# Fitting an antibody Fv to a DUF302 domain

The surface covered by the antibody is mostly loop, with exposed hydrophobic side chains among polar ones and some strand and helix alongside. It belongs to a DUF302 domain-containing protein from Cyanophyceae. Every structure and binding outcome here is computed, and nothing has been measured.

Target: MILGRLVATVQRVSRYCLEQMVEVLPYYGVPTGEEITLFDPDILIICLPAPEQLYLQTDKPFILWSELEANFKLPIASNPAELAKMLRQTLQDFN

Starting Fv: VH: QVHLVQSGAEVKKPGASVKVSCKASGYTFTNYIMHWVRQAPGQRLEWMGWILTKRGDIRYSQKFQDRVTITRDTSASTAYMELSSLRSEDTAVYYCALDPNVLDSFAMDIWGQGTMVTVSS VL: DIVMTQSPDSLAVSLGERATINCKSSQNLYNIFFLNYDLAWYQQKPGQPPKLLFYWASTRASGVPDRFSGSGSGTDFTLTISSLQAEDVAVYYCHQSLTLPDTFGGGTKVEIK

Structure prediction before any mutation:
Amino acid sequence: MILGRLVATVQRVSRYCLEQMVEVLPYYGVPTGEEITLFDPDILIICLPAPEQLYLQTDKPFILWSELEANFKLPIASNPAELAKMLRQTLQDFN
Amino acid sequence: QVHLVQSGAEVKKPGASVKVSCKASGYTFTNYIMHWVRQAPGQRLEWMGWILTKRGDIRYSQKFQDRVTITRDTSASTAYMELSSLRSEDTAVYYCALDPNVLDSFAMDIWGQGTMVTVSS
Amino acid sequence: DIVMTQSPDSLAVSLGERATINCKSSQNLYNIFFLNYDLAWYQQKPGQPPKLLFYWASTRASGVPDRFSGSGSGTDFTLTISSLQAEDVAVYYCHQSLTLPDTFGGGTKVEIK
Repeated sequence: MILGRLVATVQRVSRYCLEQMVEVLPYYGVPTGEEITLFDPDILIICLPAPEQLYLQTDKPFILWSELEANFKLPIASNPAELAKMLRQTLQDFN
Repeated sequence: QVHLVQSGAEVKKPGASVKVSCKASGYTFTNYIMHWVRQAPGQRLEWMGWILTKRGDIRYSQKFQDRVTITRDTSASTAYMELSSLRSEDTAVYYCALDPNVLDSFAMDIWGQGTMVTVSS
Repeated sequence: DIVMTQSPDSLAVSLGERATINCKSSQNLYNIFFLNYDLAWYQQKPGQPPKLLFYWASTRASGVPDRFSGSGSGTDFTLTISSLQAEDVAVYYCHQSLTLPDTFGGGTKVEIK
């Protein structure tokens, strides 16, 4: 499941994920915990800047995506190669 | 509804190590950041490090990086902080604290009761 | 490291009067990824852990009385108690979480005059 404030960013990241041979579910807005349970994604990708009033009630693993060049206290994927690496690592850690 | 329950007070000699536990009780399946923060008597709060409790990513304060080890046991819902090479200035109350909401405020909403560590010869 | 400077160090206020606590950061606390200020306020009473009052500078935490308000932007932040109550006697800390290491202000002790 791919979250984001900007449609264009979600669409780009969706394309990058499809190139990694994974199923994608773009989601515009903030999903409820019930929606996340229903869709049962393996990974959440959060496109920064984050959606307004982001509040995730889930234990699903997540990846942060940003095309902004800035330091952050959590790991961020900022290009398709880093996203691919983080996708593989996250799937291994939760399987 | 999450409670953080820490291990009991400890008295240590200089050069020893201390390991403080922090058990999360209550229901939680969310990713969250657990912080370790200490407070010497009459002093300000001092951040020591944090761990992402599910992913296991860790960051340390550079001041403590060579002496602090943060770990967790996800099956026991327990985090640990170990401080080695203790000195008298390490006498403080040690807190665990968390933000139960993933990528929200990055504020410390839920605090353990504190663990007093006294370092004296 | 981001330095957090609180003023005053101590404050004596009559019951029912306004208490104002200032916090200044050495850097702008605006988080470009979350579009908020990474500034929180805590209350700490003797022998107790800190209690979160505000996050994002001005957003009230659950259970915090309406007489408390948080404000500010950039590098300058304020915690206000509009009508001081006896139970508000505590030390108040500001906290930045924008960059590691997280840092706290020196605290402001609020007392009844």

Numbering runs sequentially along each chain. Antibody residues carry a heavy-chain or light-chain label, and unlabelled residues are the target's.

## Round 1

We begin with heavy-chain K54Q plus light-chain F33Y. The lysine rests against Asp59 and Phe94, while the phenylalanine lies among Leu48, Phe72 and their neighbours. Set against the starting design, the variant is predicted to bind better, and both substitutions stay.

The glutamine adds a hydrogen bond to the Asp59 backbone, and the tyrosine reaches the Glu69 and Asn71 backbone. Pairing with exposed main chain may help, though neither change is tested alone here.

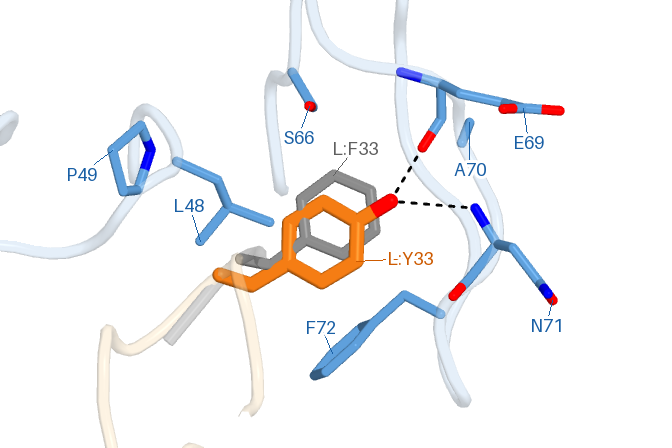
Light-chain F33Y near Leu48, Glu69, Asn71 and Phe72, with the old side chain gray, the new one orange and target residues blue. Each close-up shows one of several predicted models, with close polar atoms joined by dashes; a bond that most other predictions lack is treated as absent in the text.

## Round 2

Next comes heavy-chain Y27T+F29W+F106M with light-chain Y33W. The heavy-chain residues respectively graze Gln57, cover Gln57 to Asp59, and touch Lys73; the light-chain tyrosine sits by Leu48 and Phe72. This is likely a poorer binder than the best design so far.

The methionine adds Leu74, but heavy-chain Thr27 and Trp29 make no lasting contact, and light-chain Trp33 lacks the bonds to Glu69 and Asn71. The tryptophans may be too bulky.

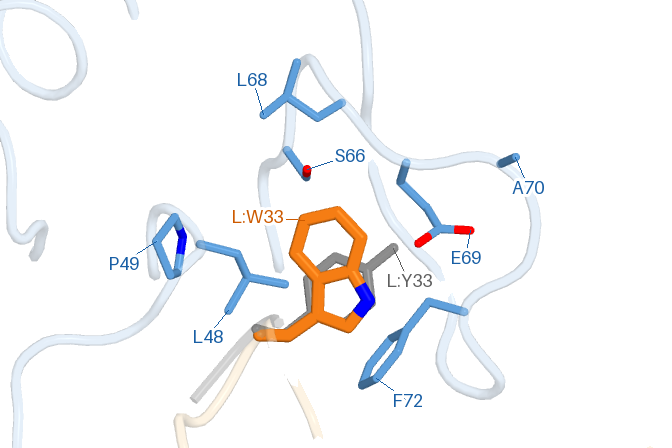
Light-chain Y33W beside Leu48, Glu69 and Phe72.

## Round 3

Heavy-chain N31T+R55Q+N101I+F106Y replaces residues touching, in order, Asp59, Phe62, Tyr55 and Leu56, and Lys73. The variant likely ranks below the best design so far.

The glutamine and tyrosine broaden their packing, but hydrogen bonds to Asp59 and Leu56 disappear, and heavy-chain Phe29 loses its contacts. Those losses may outweigh the gains.

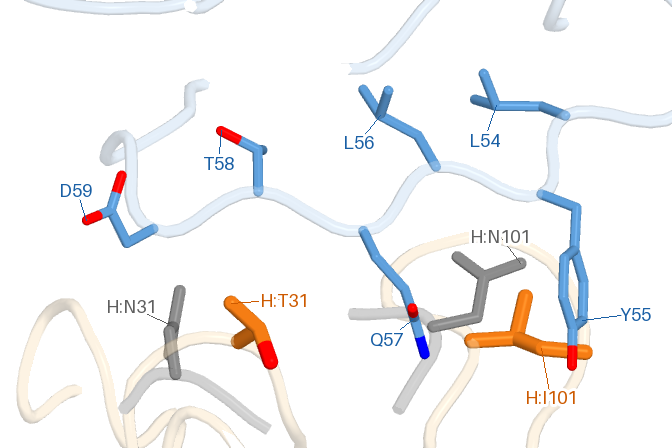
Heavy-chain N31T+N101I along Leu54 to Asp59.

## Round 4

In heavy-chain T30S+T53R, the first threonine hydrogen-bonds to Asp59 and the second has no regular partner. Modelled binding moves neither up nor down, so the pair is left out.

Serine still bonds to Asp59 and arginine only brushes Phe94, consistent with little net change.

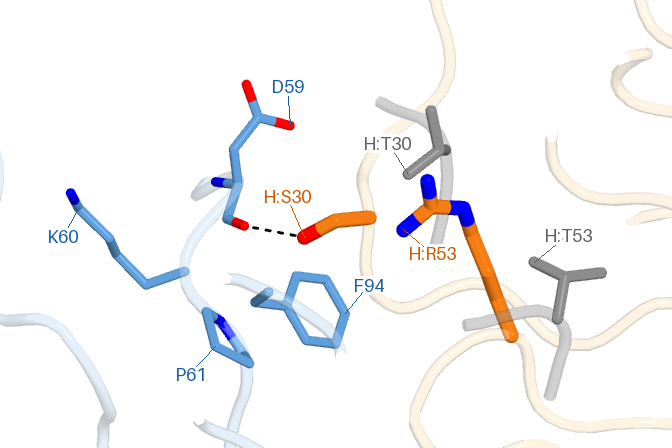
Heavy-chain T30S+T53R near Asp59 and Phe94, with the old binder laid onto the new pose.

## Round 5

Heavy-chain R59T with light-chain L35P replaces an arginine bonded to the Lys73 backbone and a leucine against Arg5 and Pro49. When these are introduced, predicted binding declines sharply.

No reliable pose emerges. Threonine is probably too short to reach Lys73, and proline may distort CDR-L1; either could be responsible.

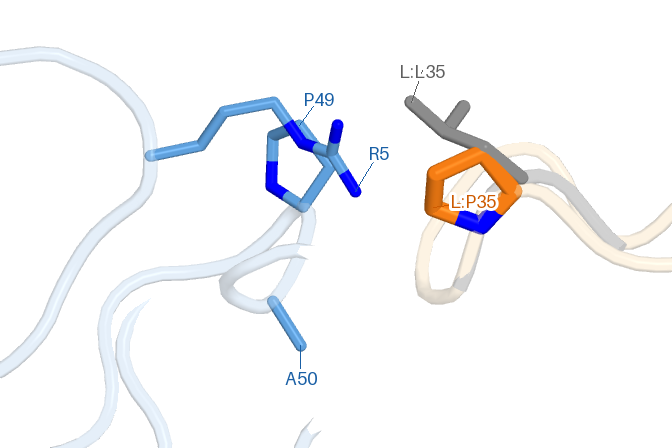
Light-chain L35P near Arg5 and Pro49, laid onto the earlier design's pose.

## Round 6

Heavy-chain D57E+A107G changes an aspartate against Leu74 and an alanine with no settled contact. The Fv ends up binding better in the prediction, and both are kept.

The glutamate only skims Pro75 and the glycine stays clear. However, heavy-chain Pro100 gains Tyr55, and heavy-chain Leu103 gains Leu54 and Leu56, suggesting an indirect benefit through a reseated CDR-H3.

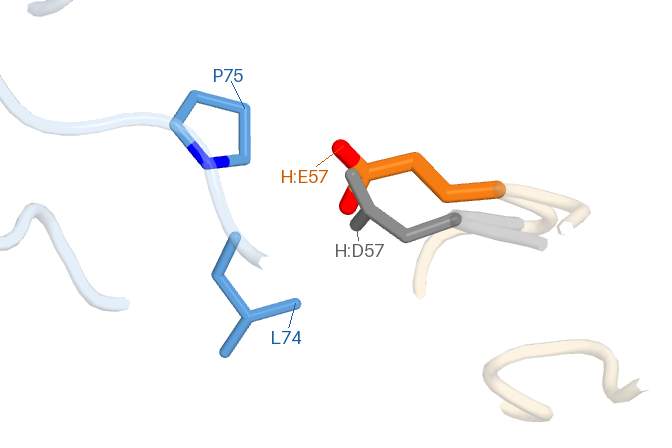
Heavy-chain D57E beside Leu74 and Pro75.

## Round 7

Heavy-chain T28S+P100I accompanies light-chain F34V+L35F. The threonine grazes Asp59, the proline meets Tyr55, the phenylalanine covers Leu48, Ala50 and Phe72, and the leucine touches Arg5 and Pro49. Against the best design so far, computed binding is far inferior.

The replacements keep their partners except for valine, which hardly reaches Ala50. Uncovering that hydrophobic patch is a plausible cause, although bonds to Asp59 and Lys73 also go.

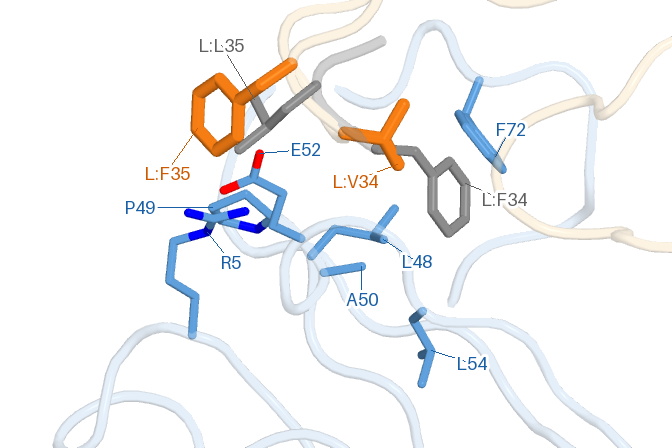
Light-chain F34V+L35F near Arg5, Leu48, Ala50 and Phe72.

## Round 8

Heavy-chain N101E with light-chain I32R alters an asparagine that bonds to the Leu54 backbone and lies against Tyr55, and an isoleucine just reaching Pro49. This is likely a much poorer binder.

The complex cannot be placed with confidence. Both substitutions bring charge to largely nonpolar surface, where shedding water could be costly.

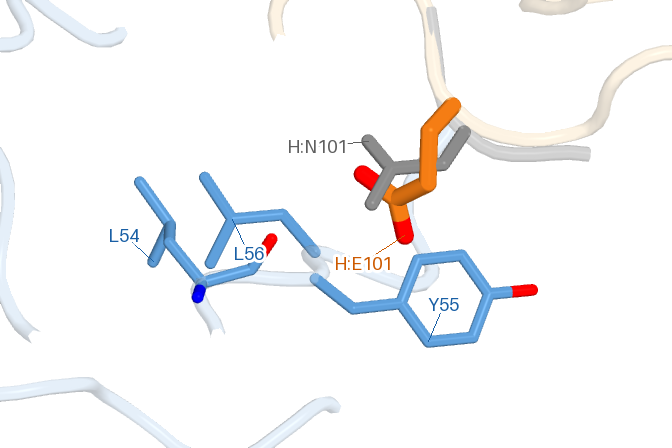
Heavy-chain N101E near Leu54 and Tyr55, laid onto the earlier design's pose.

## Round 9

Heavy-chain L103E is paired with light-chain L35P. The heavy-chain leucine nestles among Ile46, Leu54, Leu56 and Phe62, and the light-chain one meets Arg5 and Pro49. The variant likely ranks far below the best design so far.

Again there is no trustworthy pose. A carboxylate should suit that greasy cluster poorly, but the proline, shared with round 5, could also explain the result.

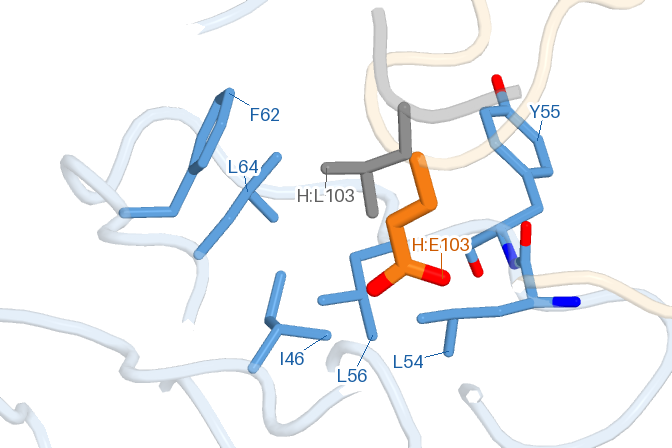
Heavy-chain L103E among Ile46, Leu54, Leu56 and Phe62, laid onto the earlier design's pose.

## Round 10

Heavy-chain N101W alone replaces the asparagine at Leu54 and Tyr55. Modelled binding stays level, and the asparagine remains.

Tryptophan preserves the Leu54 hydrogen bond and spreads over Leu56 and Phe62, while heavy-chain Leu103 loses Leu54 and Leu56. The ring seems to take over its neighbour's packing.

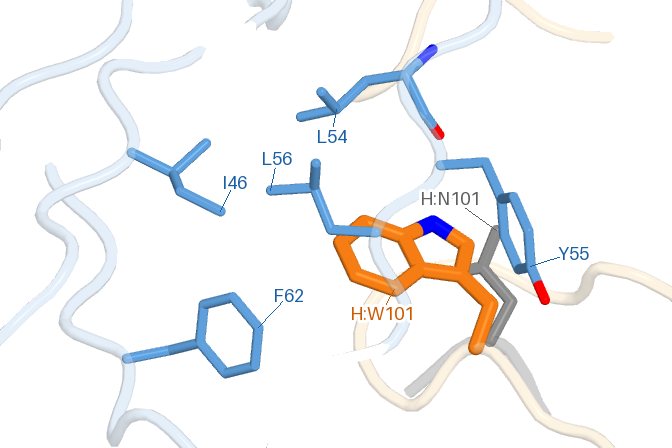
Heavy-chain N101W against Leu54, Tyr55, Leu56 and Phe62.

## Round 11

Heavy-chain N101H with light-chain F34H changes that same asparagine and the phenylalanine over Leu48, Ala50 and Phe72. Predicted binding falls steeply.

No dependable pose is found. Since heavy-chain position 101 tolerates a larger ring, I suspect the polar imidazole on the light chain's hydrophobic patch, though the pair is not separated.

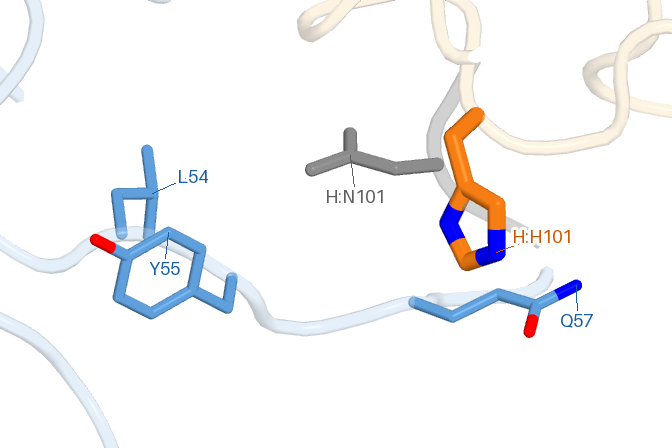
Heavy-chain N101H near Leu54, Tyr55 and Gln57.

## Round 12

Heavy-chain T30S+L52Y joins light-chain I32T+L100I. The old residues respectively bond to Asp59, graze Leu74, graze Pro49 and lean on Lys73. The Fv ends up with better predicted binding, and all four go forward.

The tyrosine spans Phe62 and Leu74, and the serine bonds to Asp59 through both backbone and side chain. The light-chain replacements keep their partners, so the heavy-chain pair is the likelier contributor.

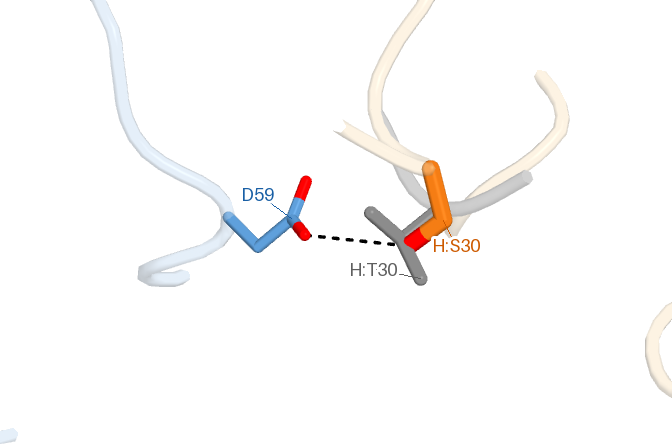
Heavy-chain T30S beside Asp59.

## Round 13

Heavy-chain T53R returns alone, at a threonine with no persistent target contact. Set against the best design so far, its computed binding is superior, and it is retained.

The arginine has no lasting contact either, so direct interactions do not explain this. Heavy-chain Asn31 now engages Lys60 and Phe62, hinting at a loop adjustment. The contrast with round 4 suggests that the surrounding sequence matters.

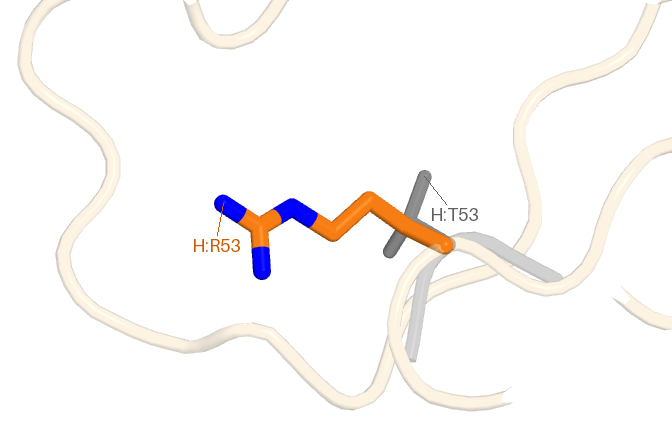
Heavy-chain T53R, with no target residue close enough to draw.

## Round 14

Light-chain Y33F removes the hydroxyl from a ring that lies on Leu48 and Phe72 and bonds to the Glu69 and Asn71 backbone. The variant is likely on par with the best design so far, which keeps its tyrosine.

Phenylalanine gives up those bonds but adds packing on Ala70 and Ile76, and the main-chain bond to Ala50 persists. The hydroxyl looks dispensable here, so round 1 may owe more to the glutamine.

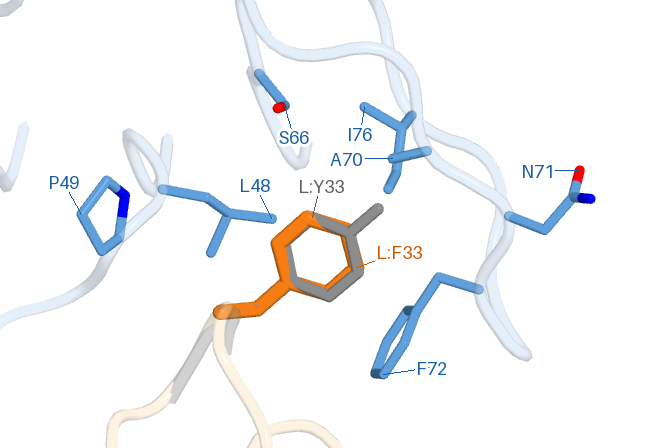
Light-chain Y33F among Leu48, Ala70, Phe72 and Ile76.

## Round 15

Heavy-chain S30G+L103F+F106L comes with light-chain L98N. The old residues respectively bond to Asp59, fill the Ile46, Leu54 and Phe62 cluster, touch Tyr55 and brush Lys73. The variant likely ranks far lower.

Heavy-chain Phe103 reaches more of the cluster and heavy-chain Leu106 keeps Tyr55. But glycine loses the side-chain bond to Asp59, the asparagine sits clear, and light-chain Ser97 releases Lys73. Extra packing apparently cannot compensate.

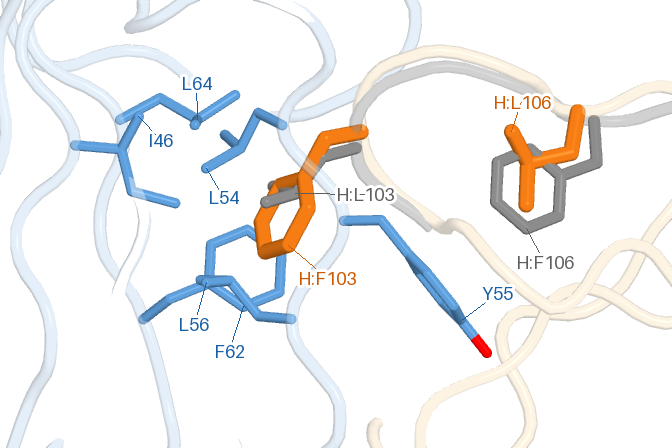
Heavy-chain L103F+F106L near Ile46, Leu54, Tyr55 and Phe62.

## Round 16

Heavy-chain Q54Y+R55F+N101I with light-chain W56S replaces residues hydrogen-bonded to Asp59, Thr90 and Leu54, and a tryptophan against Gln53. Modelled binding moves far downward.

The new aromatics settle toward Asp93 and Met86, the isoleucine moves to Phe62 and Leu74, and the serine loses touch. With those hydrogen bonds gone, the Fv appears to slip out of register.

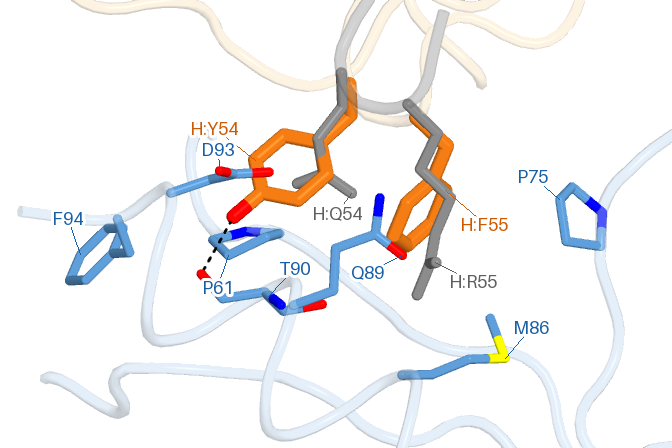
Heavy-chain Q54Y+R55F near Met86, Thr90, Asp93 and Phe94, with the old binder laid onto the new pose.

## Round 17

Heavy-chain S30T+Q54H changes two residues bonded to Asp59, the glutamine also touching Phe94. With these introduced, predicted binding drops markedly.

Threonine keeps its bonds, whereas histidine merely rests on Asp59 and loses Phe94. Because threonine served in earlier designs, histidine is the stronger suspect.

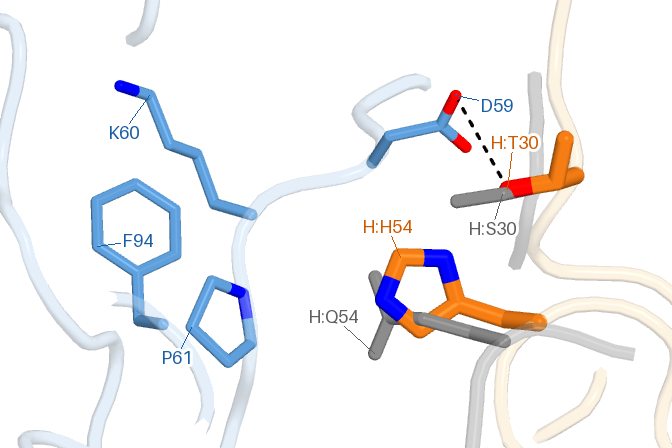
Heavy-chain S30T+Q54H near Asp59 and Phe94.

## The resulting design

The round 13 design is the overall best, with a confidently modelled interface and far better predicted binding than the start. It carries heavy-chain T30S+L52Y+T53R+K54Q+D57E+A107G and light-chain I32T+F33Y+L100I.

Final Fv: VH: QVHLVQSGAEVKKPGASVKVSCKASGYTFSNYIMHWVRQAPGQRLEWMGWIYRQRGEIRYSQKFQDRVTITRDTSASTAYMELSSLRSEDTAVYYCALDPNVLDSFGMDIWGQGTMVTVSS VL: DIVMTQSPDSLAVSLGERATINCKSSQNLYNTYFLNYDLAWYQQKPGQPPKLLFYWASTRASGVPDRFSGSGSGTDFTLTISSLQAEDVAVYYCHQSLTIPDTFGGGTKVEIK

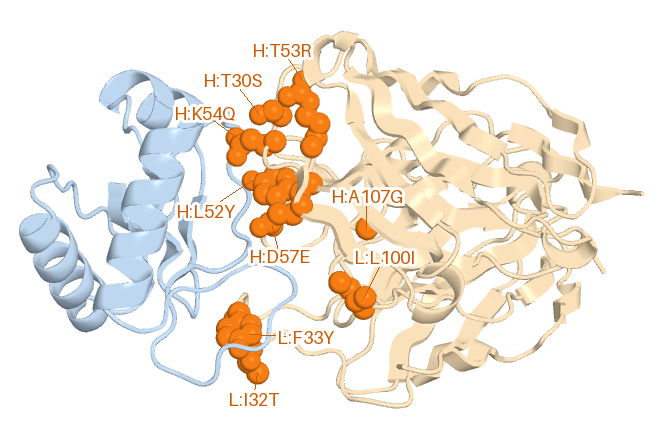
The final complex, with the target pale blue, the binder pale orange and side chains that differ from the start as orange spheres.

## What this target wants

The predictions favor hydrophobic cover on two patches. Light-chain 33 takes tyrosine or phenylalanine, and light-chain 34 phenylalanine, over Leu48 and Phe72. Heavy-chain 103 places leucine against Ile46, Leu54 and Phe62.

Around these, the favored residues make hydrogen bonds, largely to target backbone. Heavy-chain Ser30 and Gln54 hold Asp59, heavy-chain Asn31 holds Thr58 and Lys60, and heavy-chain Arg59 and light-chain Ser97 hold Lys73. At heavy-chain 101, asparagine or tryptophan can bond to Leu54.

The models argue against charge near the hydrophobic patches, a small or polar residue at light-chain 34, proline at light-chain 35 and rings at heavy-chain 54. These warnings all come from combined substitutions, so individual blame remains an inference.